# Reshaping a minibinder against a PatA-like N-terminal domain

The surface this binder covers has three parts: an exposed strand edge, the helix that follows it and the loop that precedes it. The target is a PatA-like N-terminal domain-containing protein from unclassified Caldisericota, and the binder is a 75-residue miniprotein.

Target sequence: MSLTGNLNDFSLEEVIQTILTSKKSGKLEILGKMGIYGIFFENGKIIHAFGPFTTGEEAIKDVFLEDVGDFVFKQNLVLPPQTIKKESIDILMEGINIRNELLNISKMLMKDSKIQTANGFSETIEISGKEWEILKFLMKGKTVKEIIEKQNLTFTGFSRIIKNLYEKRLITL

Starting binder: DDRIYRLFPQSADEYGFDPDSPLARILGHRRFFLRLEPVGGFDEEEGEEEQREARELFREAAQRAAEEADDDDDD

Structure prediction before any mutation:
């Protein structure tokens, strides 16, 4: 009937792979730190997804950046129209790659927290316009969620910018 | 956006804080990004506006950091 657990105990790709190989139809719901995610399956194929900031394939990339979260697979529900046409295995590989790149950063992020800008610099630093835009919001004391929403970003896109700022020592996490 | 910015660290006295103020005492000898230089992709008017905005943001961030440091130490 239902598959339940936590991402701390089971990898997201294992859970998704199980649903794909068993050719199930339903909704995998994940309660992550950034909010609620849903991945919809029809006969073992990913057809749609949503998250707190975006929908479609980008929402699946975002959920791979959640390090904890309860999940449940629900069946016997009305499925949404298909919006994702990419092969499910390619989606999984992209999600694993995103996690490998960004999970070390994204696990330190909380939606309602403010990221502190650093101090004590000794040398000049060059940054891109996008990095400067995000840094400005951080200096204004905006929360993670506020910045993602205001800048119309995804959790993935935000995490990548934060990684760059962190590596340049412009912020502390 | 292909704009590039250069951030320069400065001390509190270079920024113009009153050295006898409580804010300057809390900030101490820390260096901040108190000056920004737009180095590519700007016209003159845009560059001046970015520098003005950056100056105000750096001042406000330093002030907020000083206030938070003051709240932390109550042991």
């Amino acid at each position: 009937m239902s598959l339940t657990g936590n991402l701390n105990d089971f990898s997201l790709e294992e859970v998704i792979q199980t649903i794909l190989t068993s050719k199930k139809s339903g909704k995998l719901e994940i309660l992550g730190k950034m909010g609620i995610y849903g991945i919809f399956f029809e006969n073992g194929k990913i057809i749609h997804a949503f998250g707190p900031f975006t929908t479609g394939e980008e929402a699946i990339k975002d959920v791979f950046l959640e390090d904890v979260g309860d999940f449940v697979f629900k069946q016997n529900l009305v499925l949404p129209p298909q919006t994702i046409k990419k092969e499910s295995i390619d989606i999984l590989m992209e999600g694993i790659n995103i996690r490998n790149e960004l999970l070390n950063i994204s696990k330190m992020l909380m939606k309602d927290s403010k990221i502190q800008t650093a101090n004590g610099f000794s040398e000049t630093i060059e940054i891109s316009g996008k990095e400067w835009e995000i840094l400005k919001f951080l200096m204004k004391g905006k929360t993670v969620k506020e910045i993602i929403e205001k800048q119309n970003l995804t959790f993935t896109g935000f995490s990548r910018i934060i990684k760059n700022l962190y590596e340049k020592r412009l912020i502390t996490l | 956006d292909d704009r590039i910015y250069r951030l320069f660290p400065q001390s509190a006295d270079e920024y113009g804080f009153d050295p006898d103020s409580p804010l300057a005492r809390i900030l101490g000898h820390r260096r901040f990004f108190l000056r920004l230089e737009p180095v590519g992709g700007f016209d003159e008017e845009e560059g001046e506006e970015e520098q003005r905005e950056a100056r105000e943001l750096f001042r406000e961030a330093a002030q907020r950091a000083a206030e938070e440091a003051d709240d932390d130490d109550d042991d």

The binder's first strand pairs with target I125 and I127, while its second strand and second helix rest against the target helix around W132 and M139. All structures and outcomes here are computed predictions, not laboratory measurements. Each design alters the parent, meaning the best binder so far.

## 1. L57I

Binder L57, in the second helix, packs against target W132, K136, M139 and K140. With L57I, the predicted interaction is essentially undisturbed. Isoleucine loses W132 but keeps the rest, suggesting that a similarly sized aliphatic side chain suffices. The parent stays.

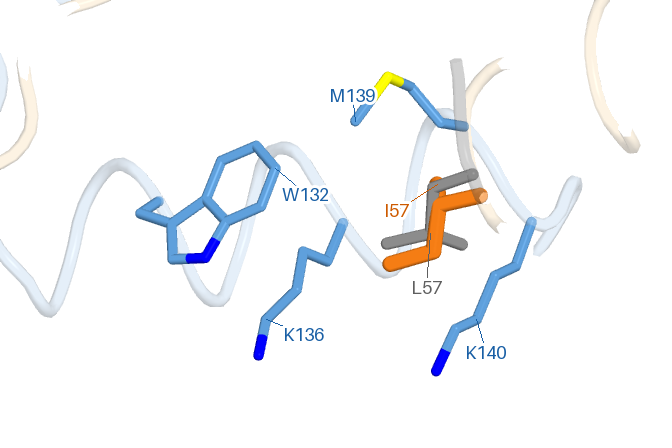
L57I beside target W132, K136, M139 and K140, with the old side chain gray, the new one orange and target residues blue. Throughout, dashed lines are the polar contacts of just the one model drawn; the text follows the consensus of the predictions, so the two can differ.

## 2. L36N and F58N

Binder L36, in the second strand, touches target W132, and F58, in the second helix, touches W132 and M139. The double asparagine variant behaves as a compromised binder in the prediction. No reliable bound arrangement emerges. Polar amides probably suit this greasy patch poorly, though neither change is tested alone.

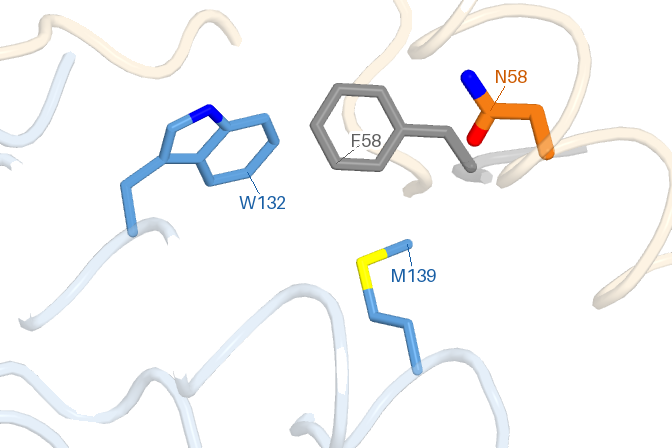
F58N with target W132 and M139.

## 3. R6Y, L57Y and E68S

Binder R6, in the first strand, packs on target T124 and forms a salt bridge with E126. L57 lies against the target helix, and E68 grazes target Q116. The predicted binding outcome, compared with the parent, is a loss. The binder's placement becomes uncertain. The missing salt bridge or the bulk at 57 could be responsible.

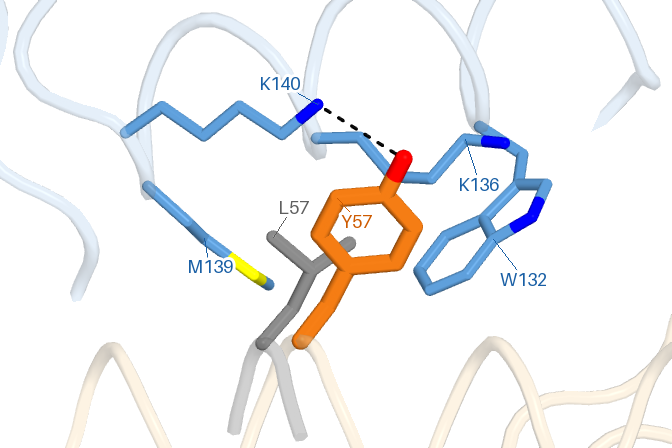
L57Y with target W132, K136, M139 and K140.

## 4. P9D

Binder P9 ends the first strand, against target F121, S122 and E123. The P9D variant is expected to bind less tightly than the parent. It has no dependable pose, perhaps because aspartate gives up proline's rigidity and brings negative charge near E123.

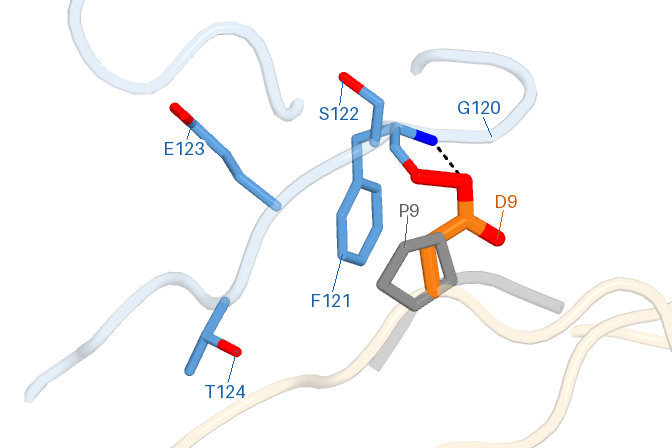
P9D with target G120, F121, S122, E123 and T124.

## 5. H29F

Binder H29, in the first helix, has no steady target contact. For H29F, predicted binding deteriorates. The complex is not confidently modelled, and the contacts offer no explanation.

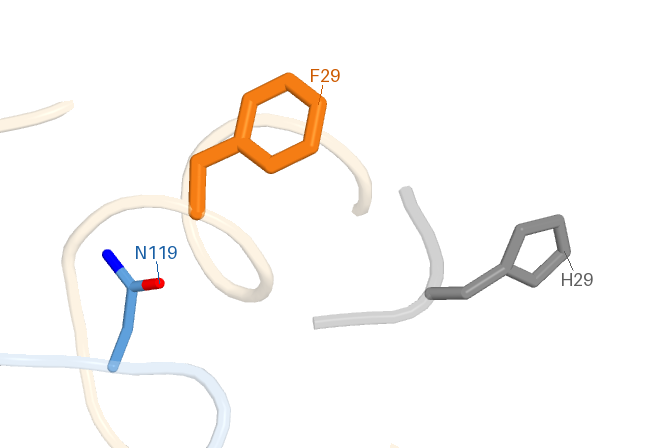
H29F near target N119, with the variant laid onto the parent's pose.

## 6. L57F

This change puts an aromatic ring where binder L57 meets target W132, K136, M139 and K140. Due to L57F, the modelled interaction is undermined. No convincing pose results. Since isoleucine is tolerated and the tyrosine design also falls behind, the site probably accommodates rings poorly.

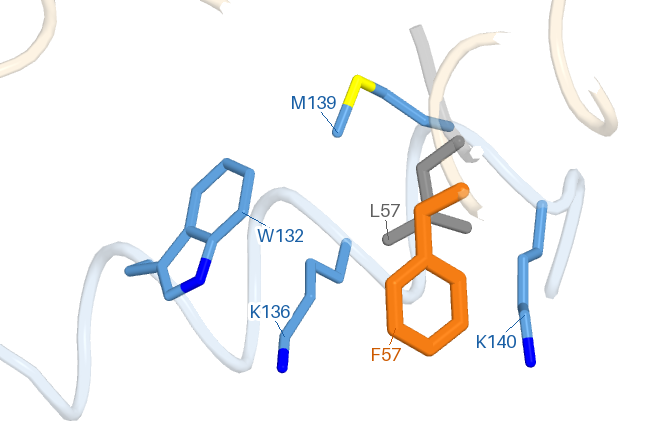
L57F with target W132, K136, M139 and K140.

## 7. F8I, G28A and H29R

Binder F8, in the first strand, packs on target T124, while G28 and H29 in the first helix make no lasting contact. This variant behaves as an improved binder in the prediction and becomes the parent.

I8 only brushes T124, and A28 and R29 remain free of the target. Some contacts even disappear, including binder Y5 with target W132 and binder R6's packing on target E126. Isoleucine favors strands and alanine favors helices, so the fold may be steadier, but no single change can take credit.

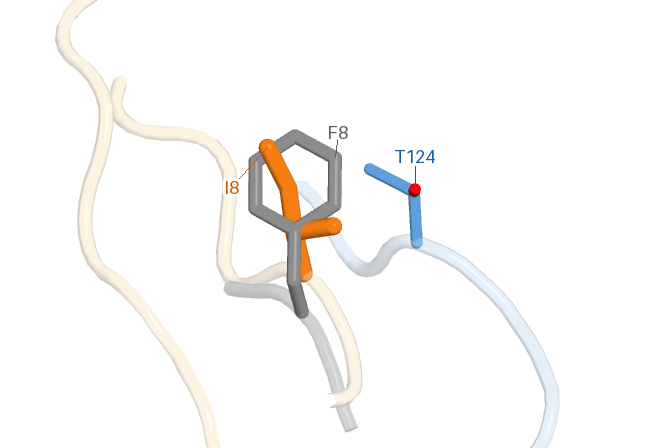
F8I with target T124.

## 8. Y15F and D70E

Neither binder Y15, in a loop, nor D70, in the second helix, touches the target steadily. The predicted outcome against the parent is a gain, and both changes carry forward.

The new residues also stay off the target. Elsewhere, binder Y5 regains target W132, binder E50 hydrogen-bonds to W132, and binder R31 makes a backbone hydrogen bond with target F121. The effect is presumably indirect.

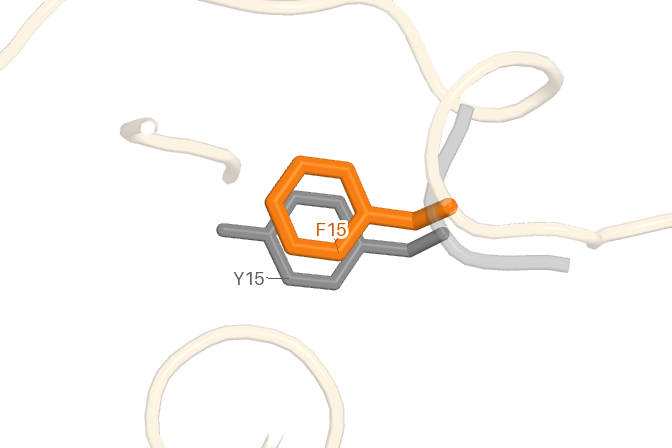
Y15F, with no target residue close enough to draw.

## 9. R3E, L7F and R64Y

Binder R3 and L7 make backbone hydrogen bonds with target G129 and I125, respectively. L7 also packs on I127 and L170, and binder R64 skims M139. This variant should, by prediction, bind far less tightly than the parent.

Both backbone bonds survive, but F7 trades L170 for W132 and L135, and Y64 has no steady contact. The ring may crowd the interface, although removing two positive charges could also matter.

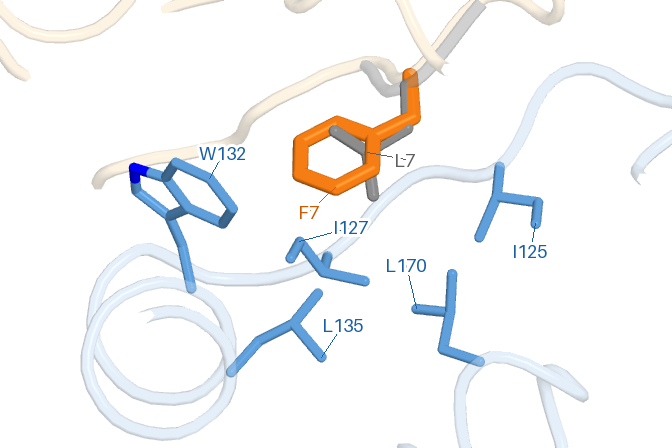
L7F with target I125, I127, W132, L135 and L170.

## 10. R6H, L7F and L57M

In the parent, binder R6 touches target T124, L7 touches I127 and L170, and L57 touches K136, M139 and K140. Predicted binding deteriorates sharply.

H6 adds E126, M57 keeps leucine's partners, and F7 additionally reaches F121, W132 and L135. More contact evidently need not mean a better fit. L7F is shared with design 9, making it the leading suspect, though it is never isolated.

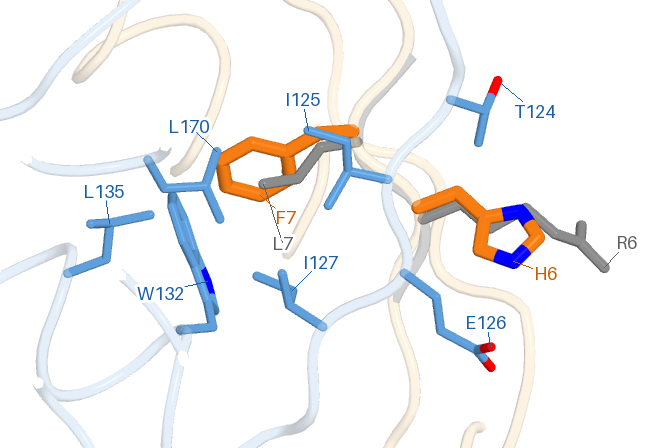
L7F and R6H with target T124, I125, E126, I127, W132, L135 and L170.

## 11. L34N

Binder L34, in the second strand, packs on target F121. With L34N, the predicted interaction is undermined. Asparagine loses that contact, although binder F33 picks it up. A polar side chain may weaken local hydrophobic packing, possibly within the binder itself.

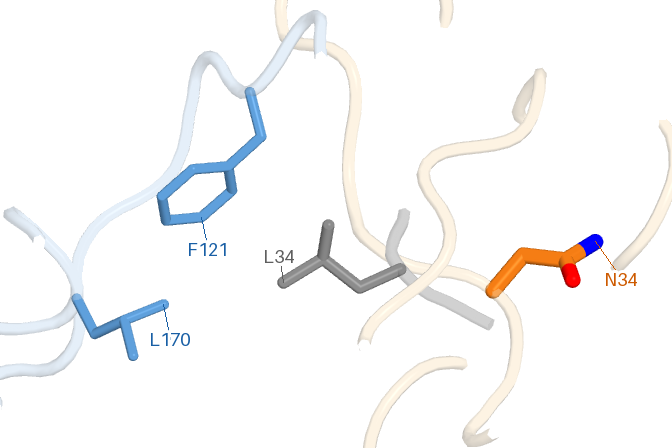
L34N with target F121 and L170.

## 12. E50D

Binder E50, in the second helix, hydrogen-bonds to target W132 and forms a salt bridge with K136, but lies near the like-charged E133. E50D behaves as roughly equivalent to the parent in the prediction and is not kept. The shorter aspartate only grazes W132 and K136, so lost attraction and relieved repulsion may cancel.

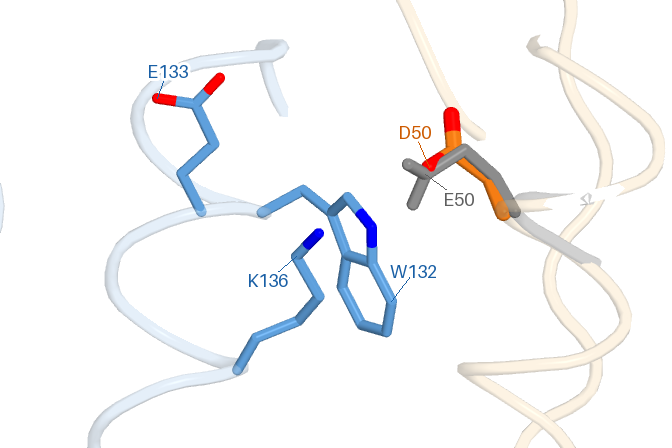
E50D with target W132, E133 and K136.

## 13. L34P, L36M and E50T

Binder L34 rests on target F121, L36 rests on W132, and E50 makes the polar contacts just described. The predicted binding outcome is a large loss.

P34 and M36 keep their partners, while T50 has none. Binder E53 also loses its salt bridge with target K140. Proline lacks a backbone NH and could distort the second strand, but the changes cannot be separated.

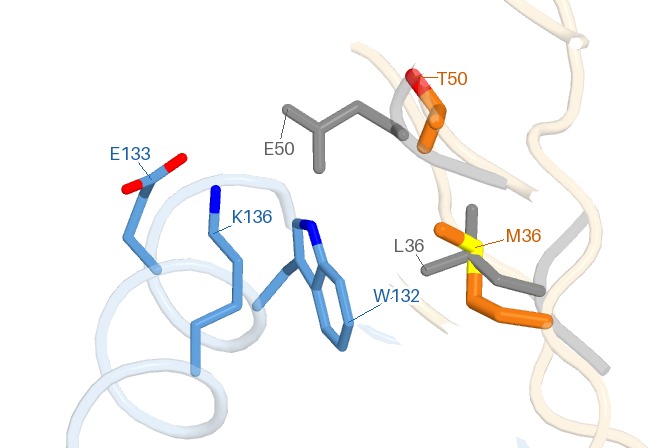
E50T and L36M with target W132, E133 and K136.

## 14. I8V

Binder I8 makes only glancing contact with target T124. The I8V variant is expected to bind less tightly than the parent. Valine touches T124 just as lightly, while binder E53 stops packing on target K136. Both side chains favor strands, so size may matter too, though the contacts leave the cause unclear.

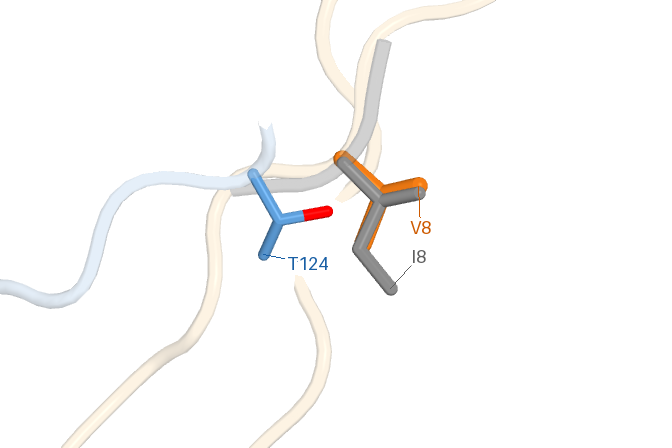
I8V with target T124.

## 15. R31N

Binder R31, in the loop after the first helix, shares a backbone hydrogen bond with target F121. For R31N, predicted binding remains about unchanged, and the parent stays.

N31 instead hydrogen-bonds to the backbone of target A118 and N119. Binder R29 and R30 gain backbone-mediated bonds to target N119 and T117, while binder F32 leaves N119. The loop seems to exchange one arrangement for a comparable one.

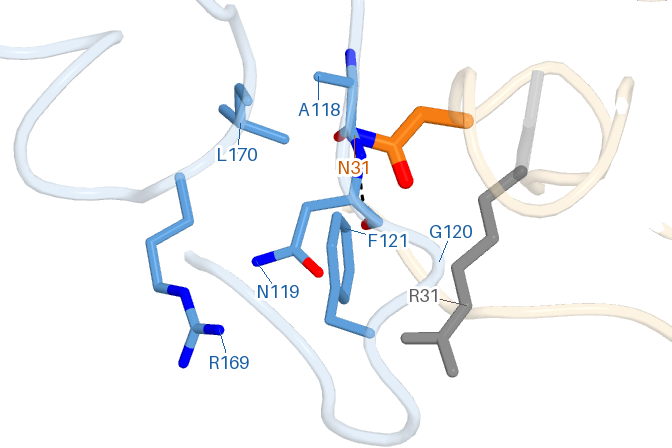
R31N with target A118, N119, G120, F121, R169 and L170, with the old binder laid onto the new pose.

## 16. R31G

Here the same binder arginine, whose backbone bonds to target F121, loses its side chain entirely. Due to R31G, the modelled interaction is greatly reinforced, and this design becomes the parent.

G31 only skims target A118 and N119. Binder R29 bonds to N119 through its backbone, and R30 bonds to T117 and packs on Q116, while binder P9 and L34 release F121. Asparagine produces similar bonds without a gain, so glycine's small size or backbone freedom probably lets this arrangement form with less strain.

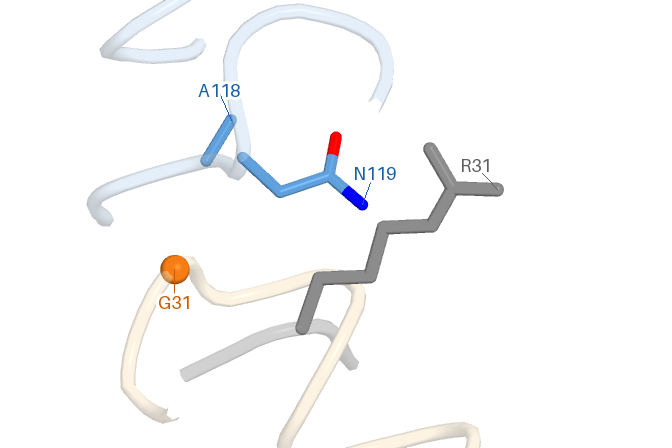
R31G with target A118 and N119, with the old binder laid onto the new pose.

## 17. R3G

Binder R3, just before the first strand, makes a backbone hydrogen bond with target G129. R3G behaves as a compromised binder in the prediction. That bond persists and binder E53 gains a salt bridge with target K136, but binder L57 loses W132. Glycine may loosen the start of the strand, or arginine's charge may be missed.

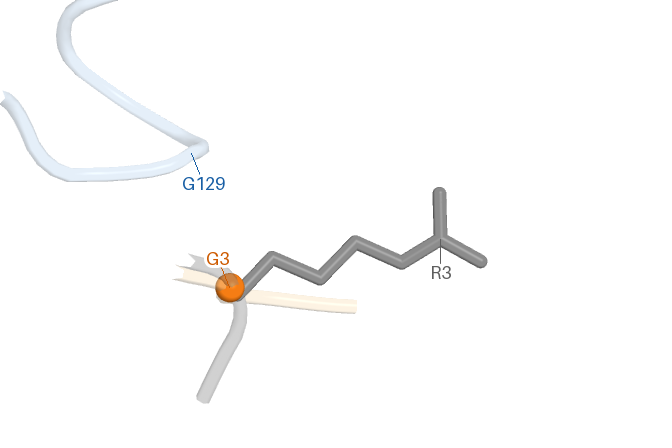
R3G with target G129.

## What this target wants

The best binder is design 16, carrying F8I, Y15F, G28A, H29R, R31G and D70E. It has a confidently modelled interface and is predicted to bind far better than the start.

Final binder: DDRIYRLIPQSADEFGFDPDSPLARILARRGFFLRLEPVGGFDEEEGEEEQREARELFREAAQRAAEEAEDDDDD

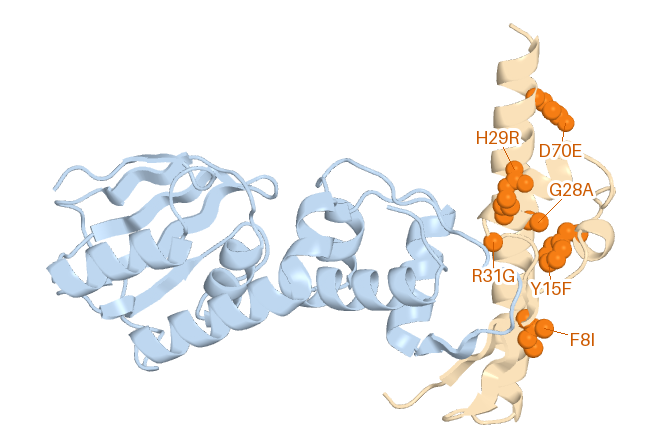
The final complex, with the target pale blue, the binder pale orange and side chains that differ from the start as orange spheres.

The predictions favor backbone pairing of binder R3, Y5 and L7 with target G129, I127 and I125, with leucine at 7 and proline at 9. Around target W132 and M139, they favor hydrophobic packing from binder Y5, L7, F32, L36, L57 and F58, with a leucine-sized aliphatic residue at 57. At the target's Q116–N119 loop, they favor glycine at binder position 31, with the backbone of residues 28–30 supplying hydrogen bonds. Binder position 50 accepts either acidic residue.

Single changes argue against glycine at binder position 3, valine at 8, aspartate at 9, asparagine at 34 and phenylalanine at 29 or 57. Combined changes also cast suspicion on phenylalanine at 7, proline at 34 and polar residues at 36 and 58.